# A nanobody against an acidic face of a DUF2750 protein

How do you grip a surface crowded with negative charge? This site, on a DUF2750 domain-containing protein from Ferrimonas, mixes aspartates and glutamates with a few hydrophobic side chains. Any group that approaches those acids must compete with the water around them.

The target, possibly one domain of the full protein: MINMNTVSDTVKRFVDATFEGRGFWGLTKGDEWVICDSAQFENADVLPLWSSESAAREHCVEEWEEYEVAMIPLEDFFEIWLNELNQDGVLIGCDWQLSLDGEEIDAMELAKLYQA

The starting nanobody: QVQLQESGGGLVQAGGSLRLSCAASGNNLDIPDMGWYRQAPGKERELVAGISSGGSTKYADSVKGRFTISRDNAKNTVYLQMNSLKPEDTAVYYCAVSVVRRGRISLLRWYWGQGTQVTVSS

Here is the predicted structure of the unmutated complex.
């Protein structure tokens, strides 16, 4: 059981907003989802996700300029994505700002924060 | 696990030409987009030219008509032919490629070269 008192305010707000909104927003080209380097760990991949469509769309700049914003429904995240991301060791970026060095969390650890 | 090897930079007189090359190596590479970016001292990095796997191209306005991007899909190599070079073309040129990892969920990641210096003297 993760102690909510040790989770950053950013991750707490991300969890609350994605639960209320029933999903996560990420960047896509076709059916391919954008990942990038971890700012915190060498040789780790991060799937950046946002709690709102508008927040994600702000990041469609530079090499990501032609990408689209798409939603991962909350149920799909738990039923499909969680296992795939865990197997690949892909971290979750939570509501990153344009600096692209925000909060990163293990997908399984993030998932635990949705338990009632 | 993707390595990019850039070559072809250097010093050239204004009006001259250079050809940049960038080869991507790795296992089972699926590369939808390749391109060249540049950064001059004190400036933001900018797109110079991009090319898709299907051959669609785009160019910065400042290089249109002078630079030509092409790719060899069999060799996973992208080229930039730079003609009629001007001093303002002086910059570090970076190769960039997008690589797709196919699976139940398909993931796309950008890789960047180390950069190669192009210097155009007047």

Numbering runs sequentially along each chain. All structures and binding outcomes here are computed, and none is measured.

The binder's CDR3 loop initially lies along the target's E32 to I35, pairing backbone to backbone, and reaches a helix bearing I80, W81 and E84. Each round makes substitutions in the binder and is compared with the working design, the best so far.

## CDR3 and the target's strand

Round 1 tries S98->F, and predicted binding is weaker. Serine, early in CDR3, only grazes the target's Y67. The phenylalanine lies against the target's W81, E84, L85 and D88 in a different pose, suggesting that the original arrangement cannot house the ring.

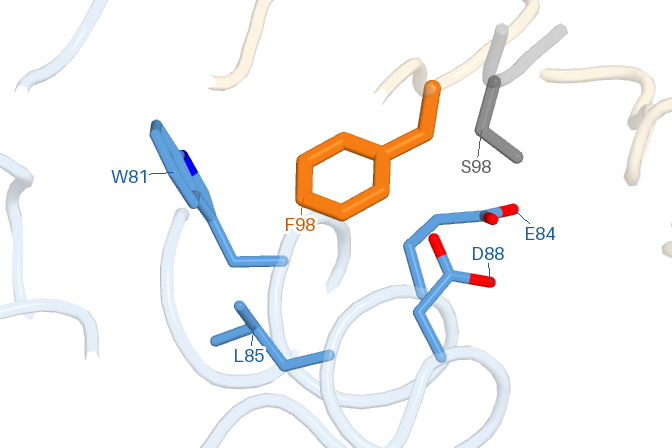
S98->F near the target's W81, E84, L85 and D88, with the old binder laid onto the new pose, the old side chain gray, the new one orange and target residues blue. Dashes in these pictures mark polar contacts in a single prediction; the text counts only contacts that most of the models share.

With V100->A in round 2, the binder is less likely to bind, by the model. Valine rests against the target's E32, which alanine scarcely reaches, so the lost packing may matter. The binder's D33 also ends up near the like-charged target E66.

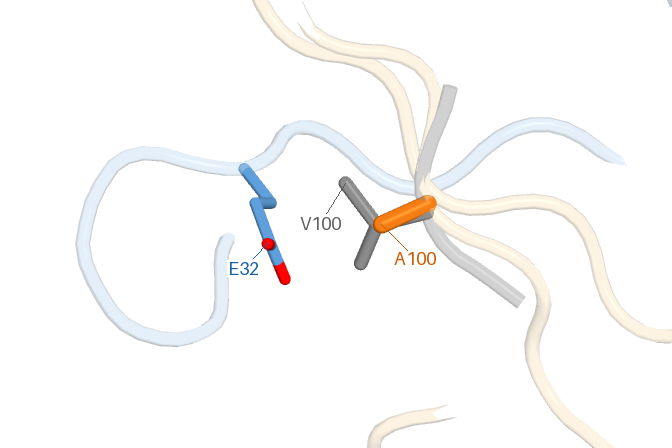
V100->A beside the target's E32.

In round 3, S106->N is predicted to strengthen binding. Asparagine keeps serine's backbone hydrogen bond to the target's W33 and its packing on E32. Its longer, amide-tipped side chain also touches and hydrogen-bonds to the target's D31, a plausible source of the gain. N106 joins the working design.

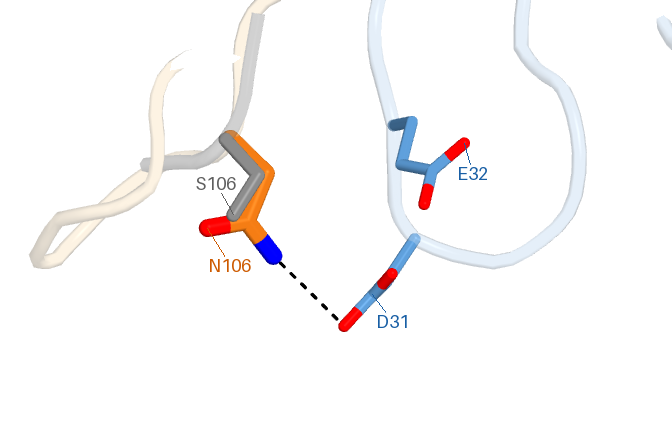
S106->N with the target's D31 and E32.

## The charged contacts

Round 4 combines R101->S + R109->L, which is predicted to destabilize the complex severely. Both arginines form salt bridges to the target's D45, and R109 also pairs with D37. Serine makes no lasting contact, while leucine keeps only the packing on the target's I35. Leaving these acids unpaired is a likely cost, though neither substitution can be blamed alone.

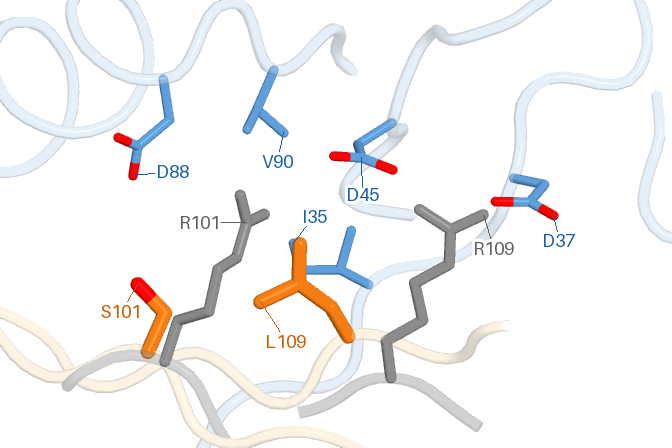
R101->S + R109->L near the target's I35, D37 and D45.

Round 5 makes R109->K, and the result is superior by the score. Lysine preserves the salt bridges to the target's D37 and D45 and extends the packing from I35 to C36 and D37. Its slimmer tip may fit more closely while delivering the same charge. K109 is carried forward.

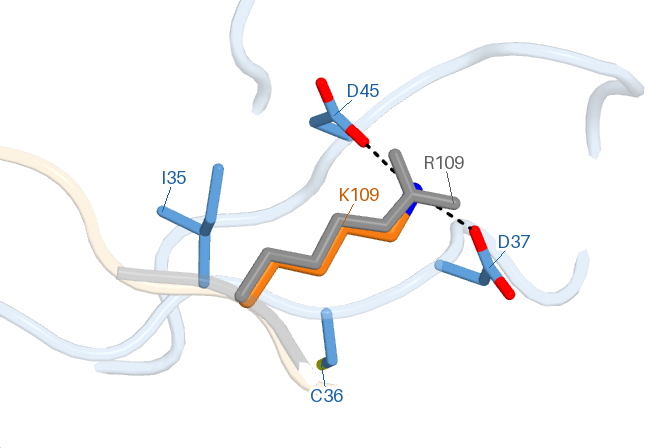
R109->K with the target's I35, C36, D37 and D45.

D33->E, in CDR1, leaves predicted binding about the same in round 6. Either acid forms a salt bridge with the target's K29, so this pairing seems tolerant of length. The working design keeps aspartate.

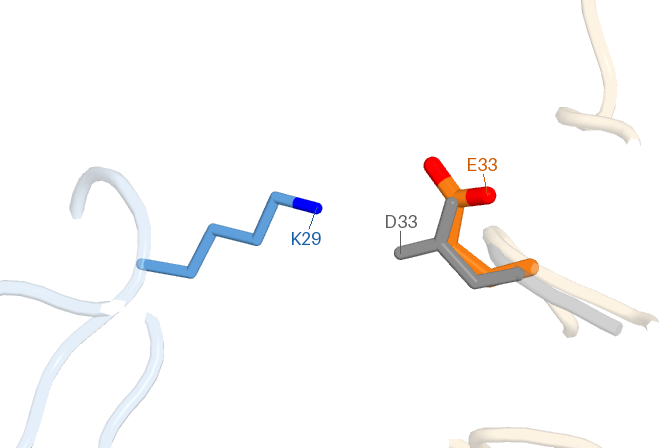
D33->E opposite the target's K29.

Round 7 tests K109->T, and predicted binding is much weaker. Threonine touches the target's I35 and hydrogen-bonds to its backbone, but loses the salt bridges to D37 and D45. Farther off, the binder's framework R45 loses its pairing with the target's E62. A short, neutral side chain appears a poor replacement for a long cation here.

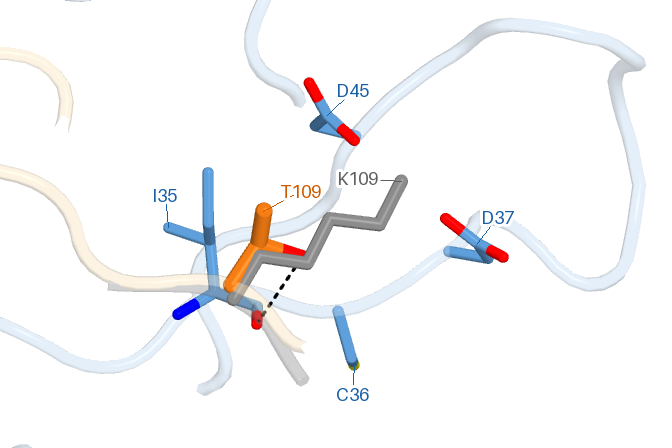
K109->T with the target's I35, C36, D37 and D45.

## The hydrophobic middle of CDR3

In round 8, L107->V proves inferior by the score. Leucine sits on the target's I35, whereas the shorter valine meets E32 and W33 in a shifted pose. The binder's framework also loses contacts with the target's E62 and E63. Reaching I35 may help hold the loop in place.

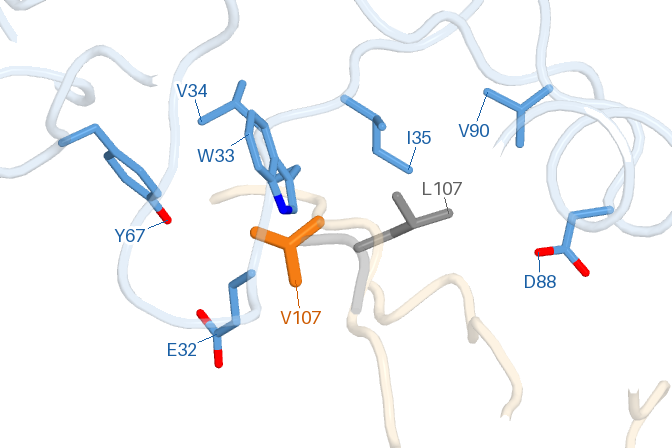
L107->V near the target's E32, W33 and I35.

Round 9 pairs R102->K + L108->I, and the binder is more likely to bind, by the model. Lysine retains arginine's salt bridge to the target's E32. Isoleucine keeps the backbone bonds to the target's W33 and I35 and the packing on E32, but trades Y67 for V34. Side chains that branch near the backbone suit strands, which may help, although the credit belongs to the pair. Both enter the working design.

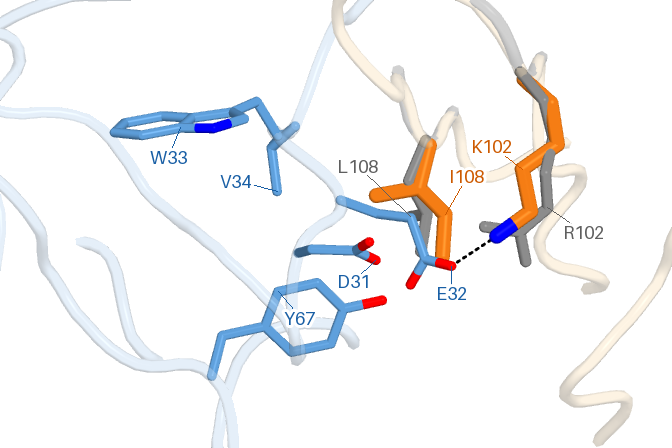
R102->K + L108->I with the target's E32, W33, V34 and Y67.

I108->M, in round 10, is predicted to weaken binding. The backbone bonds survive, but the flexible, unbranched methionine leaves the target's E32 and V34 for Y67. This hints that close packing on the strand is worth more than touching the tyrosine.

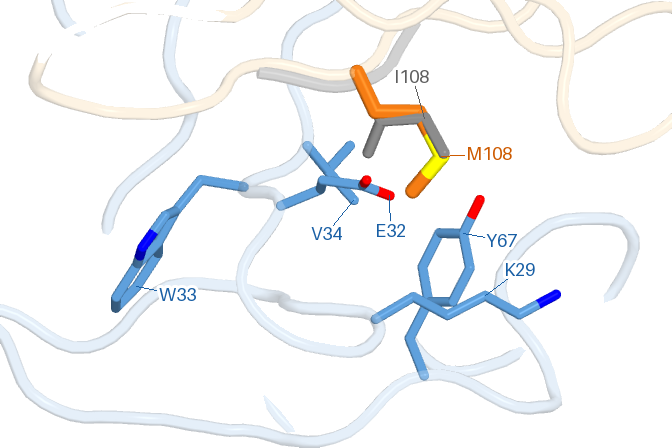
I108->M near the target's E32, V34 and Y67.

Round 11 puts I108->W at the same spot, and predicted binding is far weaker. Tryptophan keeps isoleucine's contacts and adds the target's K29. However, the binder's W110 and W112 come away from the target's E63, and its R45 from E62. The bulky ring may pry that neighbouring patch apart.

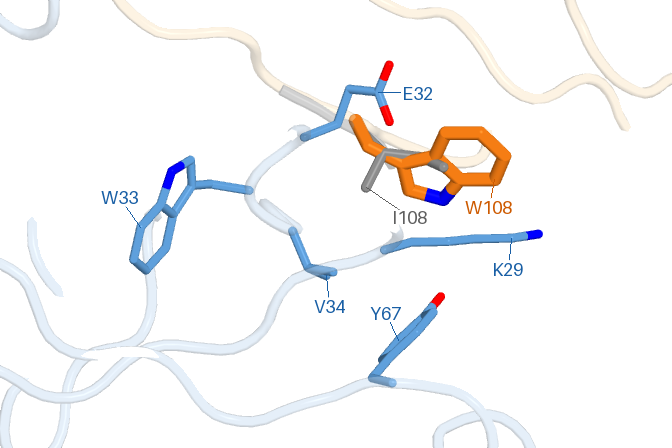
I108->W with the target's K29, E32 and V34.

## Around the target's E62 to Y67 loop

Round 12 brings S98->R, which is predicted to destabilize the complex greatly. Where serine just brushes the target's Y67, arginine hydrogen-bonds to it and forms a salt bridge with E66. It also presses against the target's positive K29, and the binder's R45 loses the target's E62. Repulsion may contribute, but together with the phenylalanine result, this suggests limited room.

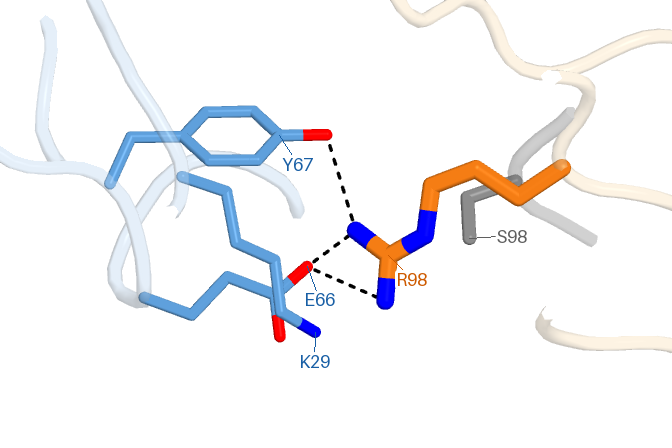
S98->R among the target's K29, E66 and Y67.

With W110->R in round 13, the score shows no real change. Arginine preserves the hydrogen bond to the target's Y67 and replaces packing on E63 with a bond to its backbone and a salt bridge to E66. The binder's R45 again loses the target's E62, so gains and losses may cancel. Tryptophan stays.

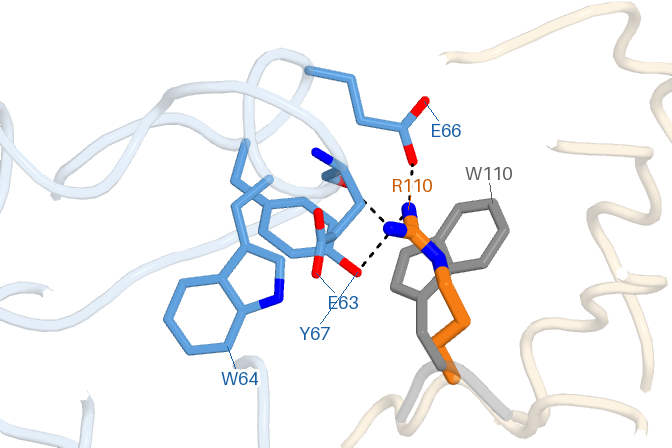
W110->R with the target's E63, E66 and Y67.

Round 14 makes K58->R in CDR2, and the binder is about as likely to bind, by the model. Both cations pair with the target's E66, and arginine's added packing there brings no evident benefit. Lysine remains.

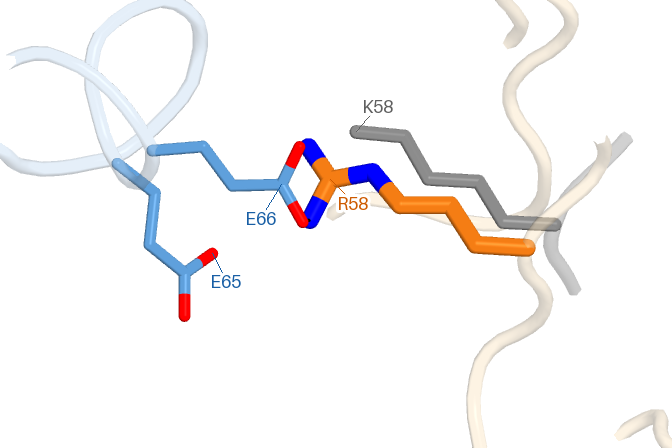
K58->R beside the target's E66.

## The CDR3 tip and its neighbours

In round 15, I105->H + K109->R is far inferior by the score. The pose shifts: histidine abandons the target's W81 and E84 to hydrogen-bond with E63 and Y67, while arginine leaves I35, D37 and D45 for D31 and E32. Arginine held the original pose in earlier designs, so losing the hydrophobic I105 is the likelier cause, though it is not tested alone.

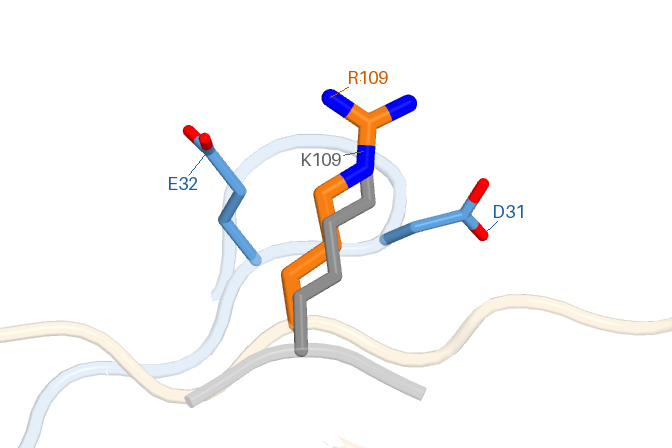
K109->R near the target's D31 and E32, with the old binder laid onto the new pose.

Round 16 tries R104->P + I108->L, and predicted binding is weaker. Arginine lies across the target's I80 and E84, while proline touches only E84 and constrains the backbone. Leucine gives up the target's V34 for Y67, as methionine does. Either change could account for the decline.

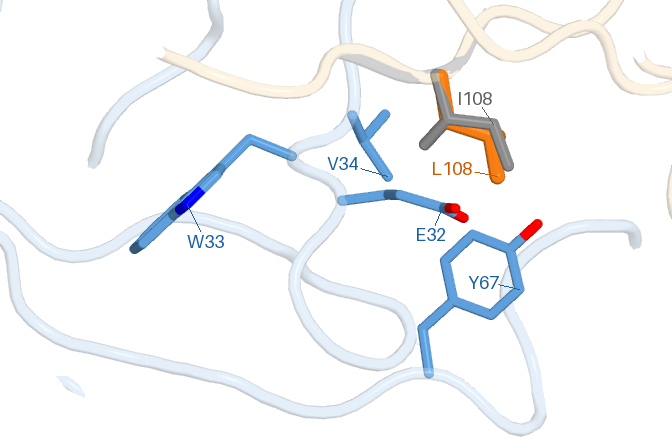
I108->L with the target's E32, V34 and Y67.

L107->F + K109->F, in round 17, is predicted to weaken binding sharply. F107 spreads from the target's I35 onto W33 and W81. F109 touches the target's I35 and D45 but cannot form lysine's salt bridges, and the binder's R101 switches from D45 to the target's D88. The lost charge is a plausible cause, as with threonine, though the rings may also crowd the interface.

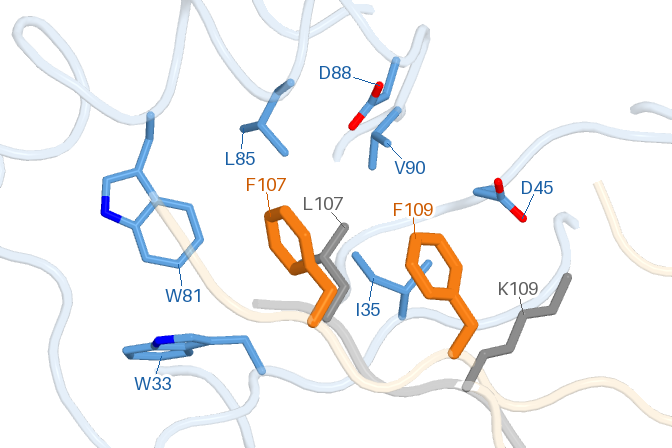
L107->F + K109->F near the target's W33, I35, D45 and W81.

Round 18 combines R104->H + I105->W, leaving the binder less likely to bind, by the model. Histidine hydrogen-bonds to the target's E84 but loses I80, and tryptophan meets the same W81 and E84 as isoleucine. The contacts offer no clear explanation and do not separate the two substitutions.

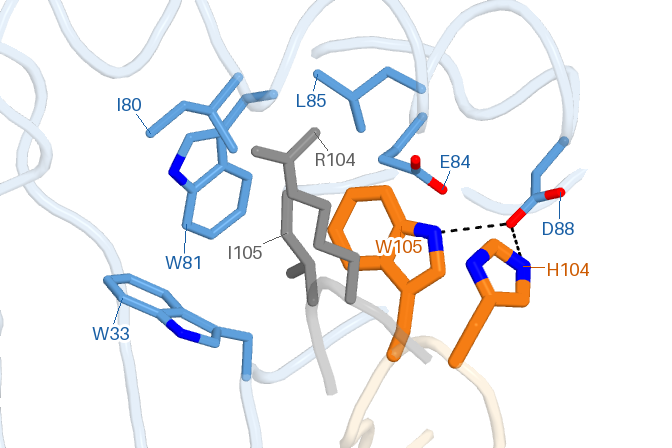
R104->H + I105->W against the target's I80, W81 and E84.

In round 19, L107->I makes little difference to predicted binding. Unlike valine, isoleucine still reaches the target's I35, which suggests that size matters more than branching here. The binder's R101 loses its bridge to the target's D45, while its I108 gains contact with the target's Y67 and its W110 with W64. Leucine is kept.

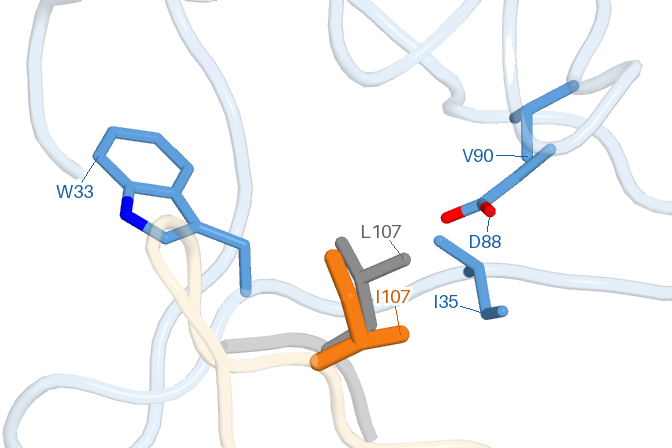
L107->I near the target's W33 and I35.

## What this target wants

The best design overall comes from round 9 and carries R102->K + S106->N + L108->I + R109->K. Its interface is confidently modelled, and its predicted binding is much stronger than the starting nanobody's.

Its sequence: QVQLQESGGGLVQAGGSLRLSCAASGNNLDIPDMGWYRQAPGKERELVAGISSGGSTKYADSVKGRFTISRDNAKNTVYLQMNSLKPEDTAVYYCAVSVVRKGRINLIKWYWGQGTQVTVSS

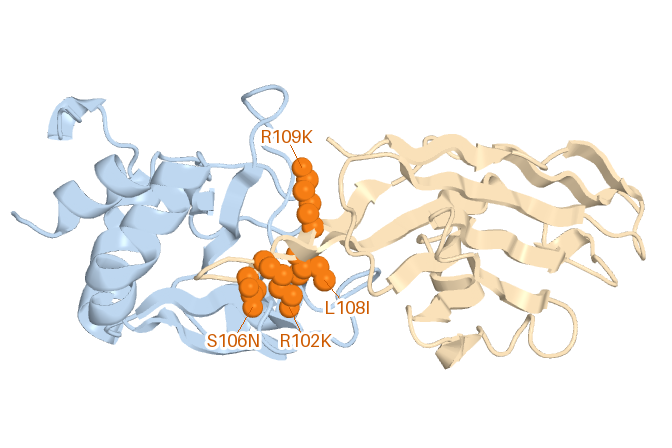
The final complex, with the target pale blue, the binder pale orange and side chains that differ from the start as orange spheres.

The predictions favor a CDR3 that pairs its backbone with the target's W33 and I35 through binder positions 106 and 108. Along that stretch they prefer asparagine at 106 to reach the target's D31, leucine or isoleucine at 107 to cover I35, and isoleucine at 108 against E32 and V34. Valine at 100 does better than alanine beside the target's E32. At the helix, the binder's R104 and I105 remain the preferred pair, though they are only ever changed in combinations.

Charge is favored where it has a partner, most clearly lysine at binder position 109, facing the target's D37 and D45. The best design also has cations at 101, 102 and 58, opposite the target's D45, E32 and E66. Either acid serves at binder position 33, either lysine or arginine at 58, and either tryptophan or arginine at 110.

The predictions argue against large side chains at binder position 98, methionine or tryptophan at 108, a shortened side chain at 107 and a neutral one at 109. They also give little reward to extra contacts that come at the cost of the pose or of the framework's hold on the target's E62 and E63.